# Shaping a nanobody against a WGR domain-containing protein

Target, a WGR domain-containing protein from Candidatus Accumulibacter (possibly just one domain of it): MRVRWETSTRYYEVRLMRDLLQDWVLVVSRGGKTSRLGALRTLFVSSEEEGMKMIEALEKVRTRRGYVRVPV

Starting nanobody: QVQLQESGGGLVQPGGSLRLSCAASGSSISGYQLGWYRQAPGKQRELVAAINSGGNAFYADSVKGRFTISRDNAKNTVYLQMNSLKPEDTAVYYCTAFYGLTLPQYWGQGTQVTVSS

A model of the two together, with the target as the first chain:
């Protein structure tokens, strides 16, 4: 599961996946679209369902902050 | 499940204006992100404009300042106001919708816009 949101200048992207140990993780990548200094963060989640709930919460915040979803 | 139908395409001279409409049925567009893509012959489909559920808009660089996306949730409709049209804007324009994480992106049938002398 991969979801990306953008403004005209910034991006915010999440991937929900299993790691090499079969744990569910949420990988967050964010920054300025023209910058090479974006941030990468990995969060462990207890299940795919909990990861999906976290992405839904992120979508609400991104929407409130003026992001639009873009196809990946 | 939502169905989308575009209207308002046509032939227009360079510098002219058109307003595209996209009527949604089957579901309220409240909570949806809506958008417009276009595809010119021989080219890939590209995002033109999108408007999120909170009313914030995104524009491709090629249309900024010329195009305005808007939504009317009460009328279940999204619009694209296209001003200062150029021959490069000639394409089939598609209305689209996103809802939630698991539902597919919904697409209209497309409406032709032709900008020519």
């Amino acid at each position: 599961m991969r979801v990306r949101w953008e403004t005209s200048t910034r991006y915010y992207e999440v991937r929900l996946m299993r790691d090499l140990l079969q744990d569910w993780v949420l990988v967050v990548s964010r920054g300025g679209k023209t910058s090479r200094l974006g941030a990468l963060r990995t969060l462990f989640v207890s299940s795919e369902e909990e990861g999906m709930k976290m992405i839904e919460a992120l979508e609400k915040v991104r929407t409130r902050r003026g992001y639009v979803r873009v196809p990946v | 499940q939502v169905q989308l139908q575009e209207s308002g395409g046509g032939l227009v001279q360079p510098g002219g204006s058109l307003r595209l409409s996209c009527a949604a049925s089957g579901s309220s567009i409240s909570g949806y992100q809506l958008g417009w893509y276009r595809q010119a012959p021989g080219k890939q489909r590209e995002l033109v404009a999108a408007i999120n559920s909170g009313g914030n808009a995104f524009y491709a660089d090629s249309v900024k300042g010329r195009f305005t996306i808007s939504r009317d949730n009460a009328k279940n409709t999204v619009y694209l106001q296209m001003n200062s049209l150029k021959p490069e804007d000639t394409a089939v324009y598609y209305c689209t919708a996103f809802y939630g994480l698991t539902l597919p992106q919904y697409w209209g049938q497309g409406t032709q816009v032709t900008v020519s002398s």

The site spans helical target residues from M52 to T63, strand residues M1, V3 and E6, and loop residues T7, K33 and G66 through P71. Numbering runs sequentially along each chain, without an antibody scheme. All structures and binding effects here are computed, and none is measured.

Every substitution is in the nanobody, and each round is compared with the baseline, the best design up to that point. The first baseline is the starting sequence, which the modelling cannot place reliably on the target.

## The binding loops

What does G54S+F58A in CDR2, together with G100A in CDR3, do to the starting design? The variant is predicted to bind more weakly and is set aside. Neither design has a dependable pose, so contacts cannot explain the difference.

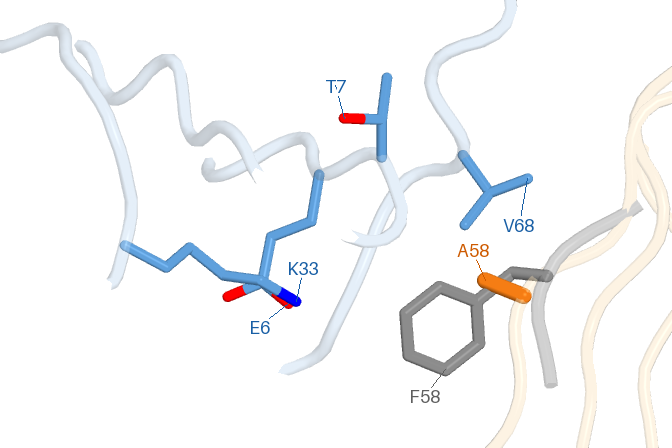
F58A is shown near target E6, T7, K33 and V68, with the old side chain gray, the new one orange and target residues blue. In every panel, a dashed line is a polar contact in that particular model; the text follows the consensus of the predictions, so the two can differ.

How does L101V, in CDR3, compare? It is predicted to bind far more tightly and becomes the baseline. A well-defined complex now appears, with V101 resting against target M1, I55, E56 and E59. Both side chains are hydrophobic, so the gain probably comes from shape: the shorter valine may fit where leucine does not.

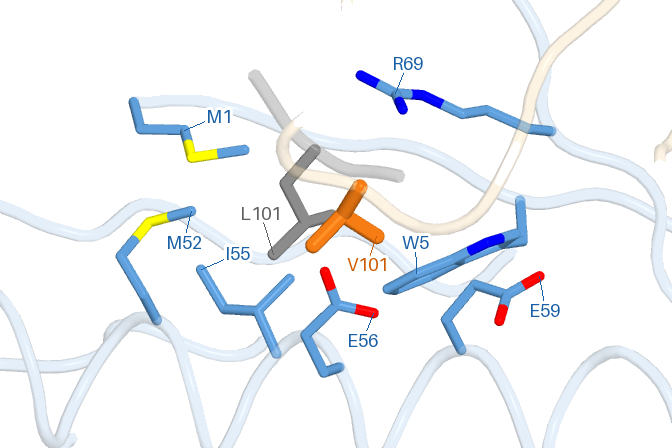
L101V is shown with target M1, I55, E56 and E59.

What follows from Q33L+F98E+V101Y, spanning CDR1 and CDR3? Much weaker binding is predicted, and the pose becomes uncertain. In the baseline, Q33 touches target V68 and R69 and hydrogen bonds to the R69 backbone, while F98 leans on R69. Leucine cannot make that side-chain bond, and tyrosine may overfill the space valine occupies, but the three effects cannot be separated.

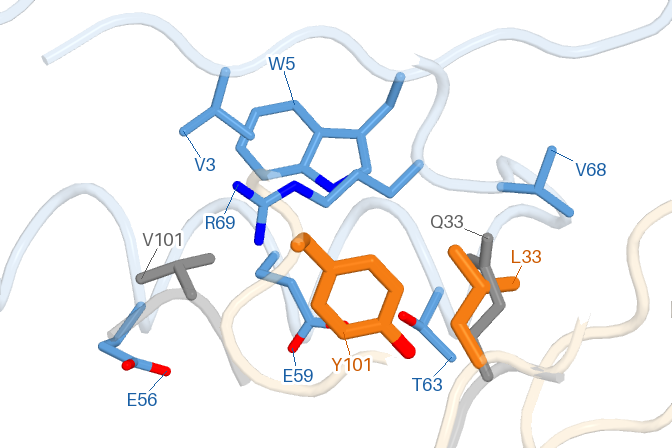
V101Y and Q33L are overlaid on the earlier pose, near target E56, E59, V68 and R69.

The next round puts serine on either side of V101: what does G100S+T102S do? This design is expected to bind far more weakly, with no reliable placement. Beforehand, G100 only grazes target E59 and R69, and T102 rests on target M52. Those modest contacts do not account for so large a drop.

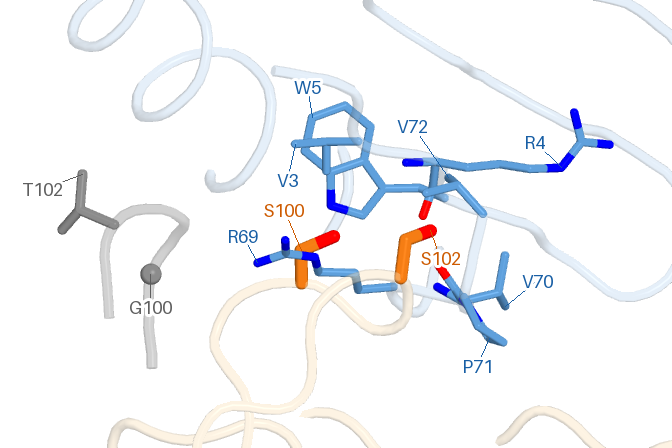
T102S and G100S are overlaid on the earlier pose, with target V3, W5, R69 and V70 drawn.

## CDR2 and the target's strand and loops

And what of F58W+T102S? The pair is predicted to bind more tightly, and both substitutions join the baseline. F58 lies against target E6, T7 and V68, whereas W58 covers V68 and V70 and hydrogen bonds to E6. S102 trades threonine's contact with target M52 for side-chain and backbone hydrogen bonds to target E56.

Elsewhere, nanobody Y37 loses its packing with target P71, and nanobody A50 with target V68. Hydrogen bonds to the acidic residues plausibly outweigh those losses, though neither substitution can be credited alone.

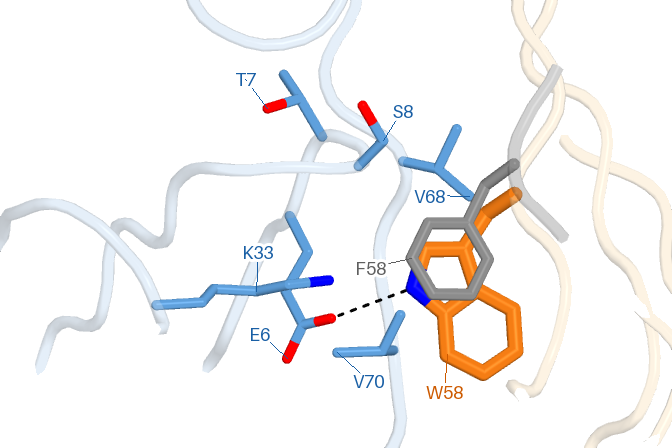
F58W is shown with target E6, T7, V68 and V70.

How does the smaller ring of W58H fare? The prediction is for much weaker binding. H58 still touches target E6, V68 and V70, but the hydrogen bond to E6 is gone. Tryptophan's larger ring system may be what lets it cover the valines while reaching the carboxylate with its NH.

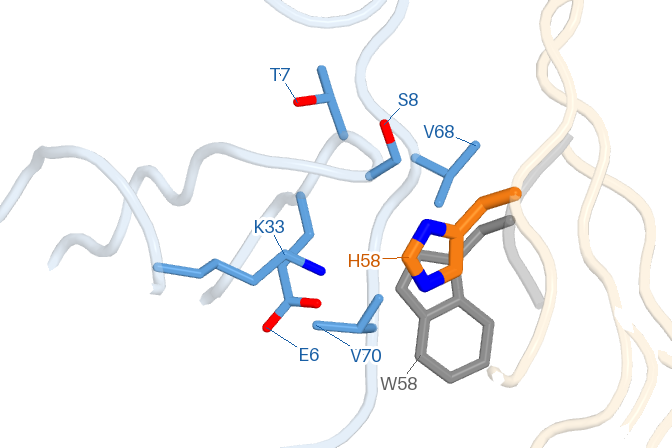
W58H is shown with target E6, V68 and V70.

What happens with N56R, nearby in CDR2? It is predicted to bind far more weakly, and no trustworthy pose remains. N56 sits against target G66. A long, positively charged arginine may be hard to accommodate so close to the target's backbone.

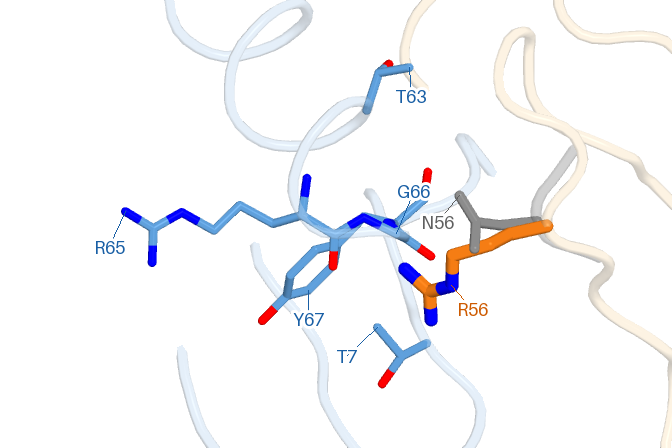
N56R is overlaid on the earlier pose, near target T63, R65, G66 and Y67.

What is the effect of Q33V+W58Y? Computed binding is much weaker, and the placement is again unreliable. Valine lacks the amide that Q33 uses to bond to the backbone of target R69. Tyrosine is aromatic, but holds its donor in a different place from the tryptophan NH that meets target E6. Either change could be responsible.

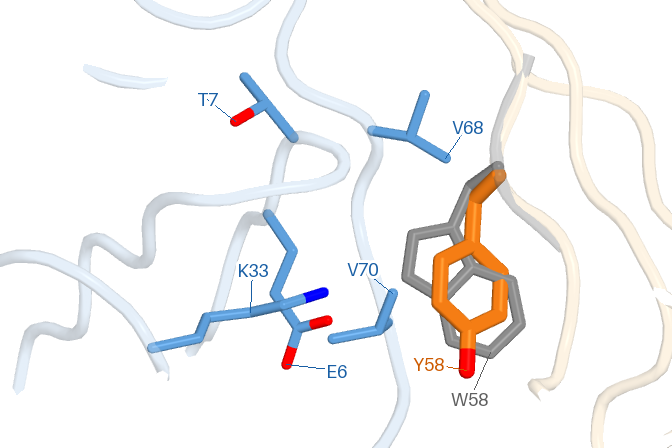
W58Y is overlaid on the earlier pose, near target E6, V68 and V70.

## CDR3 and its surroundings

Where does F98S+G100S lead? The variant is predicted to bind far more weakly, and it docks differently. In the current baseline, F98 lies against target R69 and the G100 backbone hydrogen bonds to that same arginine. Afterwards, S98 has no lasting contact and S100 merely brushes target D19, V25 and T42, away from the site.

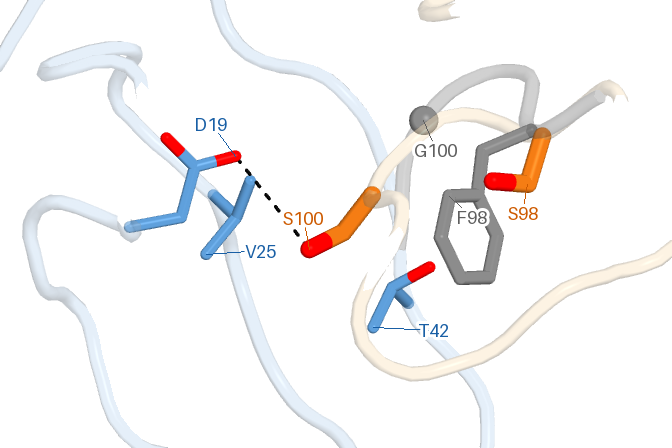
G100S and F98S are shown with the old binder laid onto the new pose, near target D19, V25 and T42.

What does a negative charge from S102E do? Binding is predicted to be weaker. E102 rests on target M52 and gives up serine's hydrogen bonds to target E56, whose like charge probably repels it. Nanobody V101 gains a backbone bond to target R69, while nanobody Q33 loses contact with target V68.

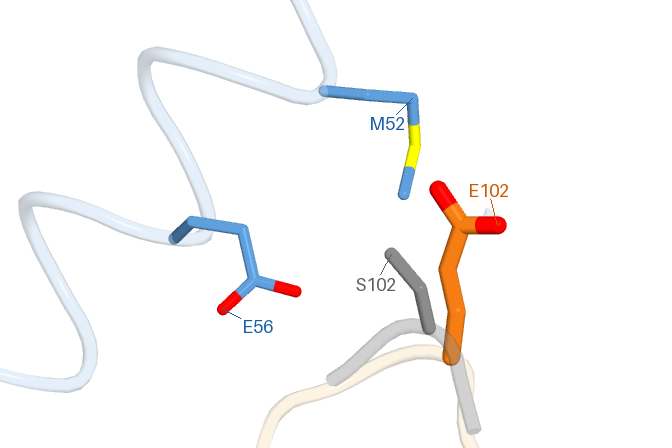
S102E is shown with target M52 and E56.

How does A50P, at the start of CDR2, turn out? It is expected to bind more weakly. Proline packs against target V68, which alanine only skims, and nanobody W58 picks up target S8. However, W58 loses its bond to target E6, V101 its backbone bond to target E56, and framework L47 its contact with target P71. The rigid ring seems to buy local packing by shifting the wider interface.

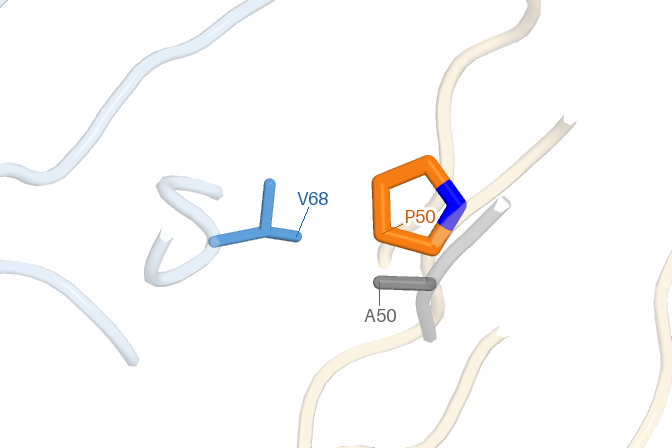
A50P is shown with target V68.

What comes of F98S+G100S+Q105Y? Far weaker binding is predicted, with no dependable pose to inspect. The serines again replace both residues that engage target R69. Q105 has no persistent target contact in the baseline, and tyrosine there does not make up for the serine pair.

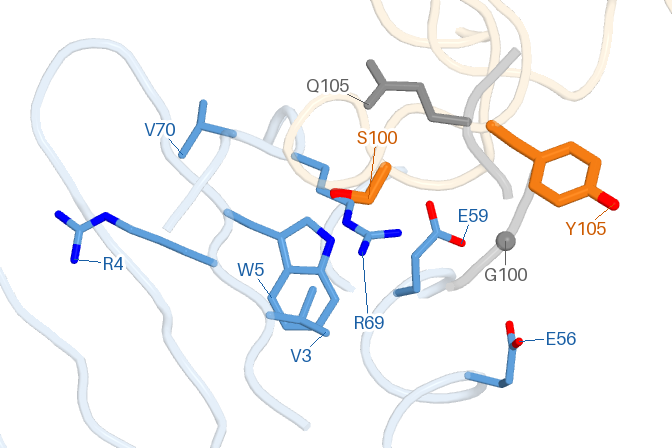
G100S and Q105Y are overlaid on the earlier pose, with target E56, E59 and R69 drawn.

## Along the target's T63 to R69 stretch and beyond

What does N52L do in CDR2? It is predicted to bind much more weakly, and its position on the target becomes uncertain. N52 nestles against target T63 and V68 and hydrogen bonds to the backbone of target Y67. Leucine is similar in size but nonpolar, which suggests that the amide is what matters.

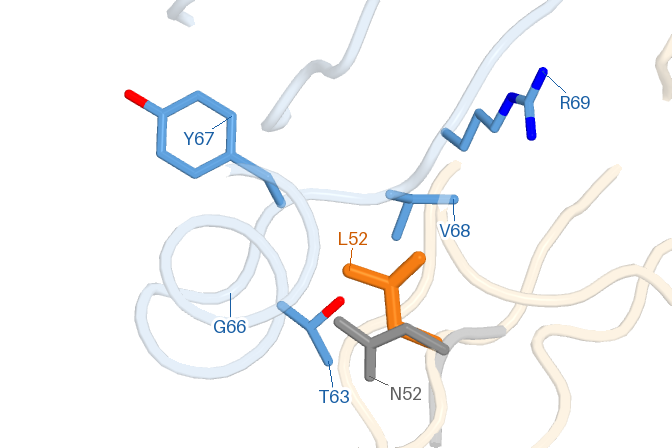
N52L is overlaid on the earlier pose, near target T63, Y67 and V68.

How does the combination W58D+S102H behave? Modelled binding is far weaker, with no reliable pose. Aspartate removes the ring covering target V68 and V70 and could bring a negative charge near target E6. Histidine may be too bulky to reproduce serine's bonds to target E56. Their separate costs are unknown.

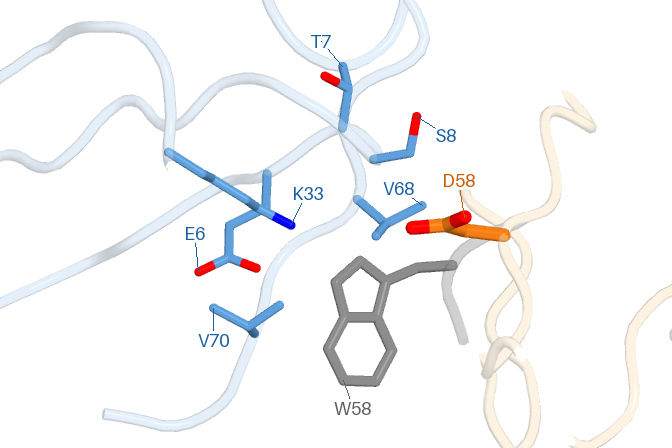
W58D is shown with target E6, V68 and V70.

What about Q33N+G100R? This design is predicted to bind much more weakly and cannot be placed with confidence. Asparagine keeps glutamine's amide, but may be too short to reach the backbone of target R69. R100 adds bulk and like charge where the G100 backbone bonds to that arginine. Both explanations remain possible.

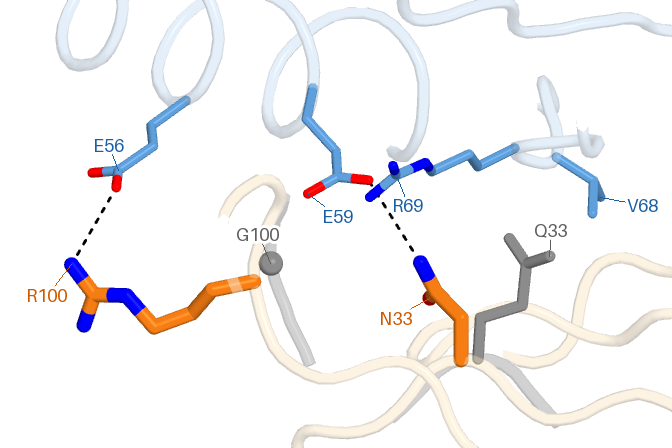
Q33N and G100R are shown with target E56, E59, V68 and R69.

What does G100H do on its own? Predicted binding is far weaker. The backbone bond to target R69 disappears, and H100 only skims target E59 and R69. Neighbouring V101 and S102 also lose their backbone bonds to target E56, suggesting that a bulky residue here pushes CDR3 out of position.

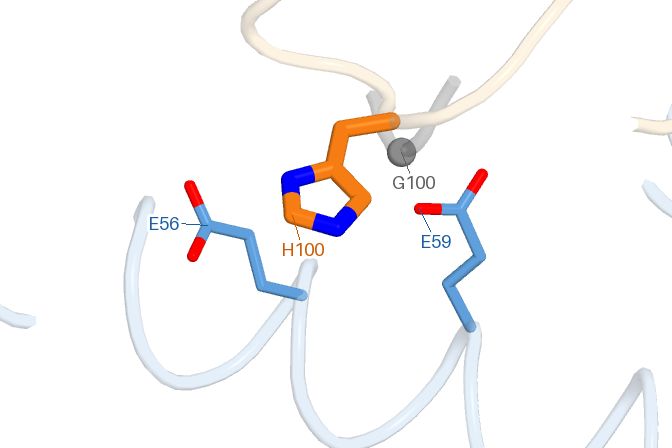
G100H is shown with target E56 and E59.

What results from F98S+G100S+P104R? The variant is predicted to bind more tightly and becomes the baseline. S98 hydrogen bonds to target R69 in place of phenylalanine's packing, while S100 gives up glycine's backbone bond and just brushes target E59 and R69. V101 exchanges packing on target M1 for V3, and its backbone bond moves from target E56 to E59. Q33 loses contact with target V68.

The serine pair alone fares badly, so P104R makes the difference in this setting. Yet neither P104 nor R104 steadily touches the target. Removing proline may let the loop adjust, or the added charge may suit the acidic helix, but the contacts do not settle it.

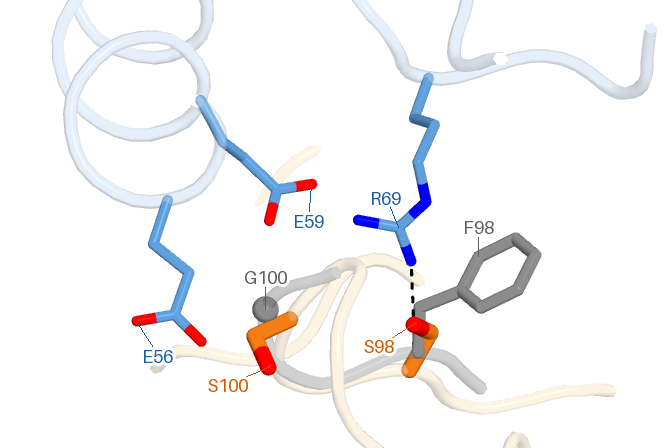
G100S and F98S are shown with target E56, E59 and R69.

## What this target wants

The best design overall carries F58W+F98S+G100S+L101V+T102S+P104R. It has a confidently modelled interface and is predicted to bind far more tightly than the start.

Its sequence: QVQLQESGGGLVQPGGSLRLSCAASGSSISGYQLGWYRQAPGKQRELVAAINSGGNAWYADSVKGRFTISRDNAKNTVYLQMNSLKPEDTAVYYCTASYSVSLRQYWGQGTQVTVSS

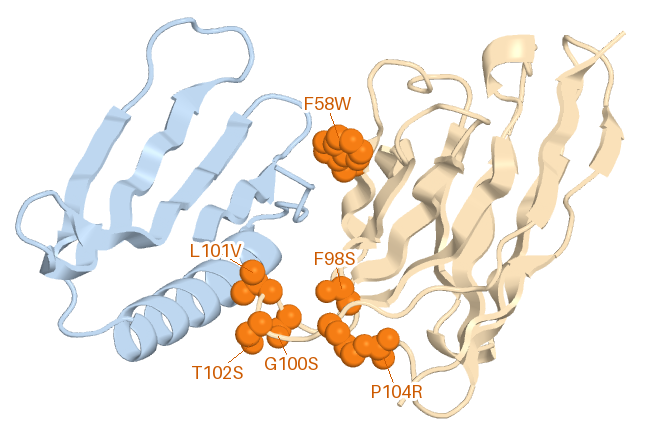
The final complex is shown with the target pale blue, the nanobody pale orange and side chains that differ from the start as orange spheres.

Against the target's helix, the predictions favor a compact hydrophobic valine at nanobody position 101, touching target V3, I55, E59 and R69. Beside it they favor a small hydroxyl at 102, bonding to target E56. Serines at 98 and 100 are favored together with R104, with S98 bonding to target R69.

Along the target's loop, they favor the amides of nanobody Q33 and N52, which bond to the backbones of target R69 and Y67, although Q33 is only ever varied alongside other positions. Nanobody N56 fits against target G66, and W58 both covers target V68 and V70 and bonds to E6. Framework L47 adds packing on target V70 and P71, while nanobody K64 sits near the like-charged target K33, a possible liability left untested.

In the nanobody, the predictions argue against proline at 50, leucine at 52, arginine at 56, smaller replacements for W58, bulk at 100 and negative charge at 102.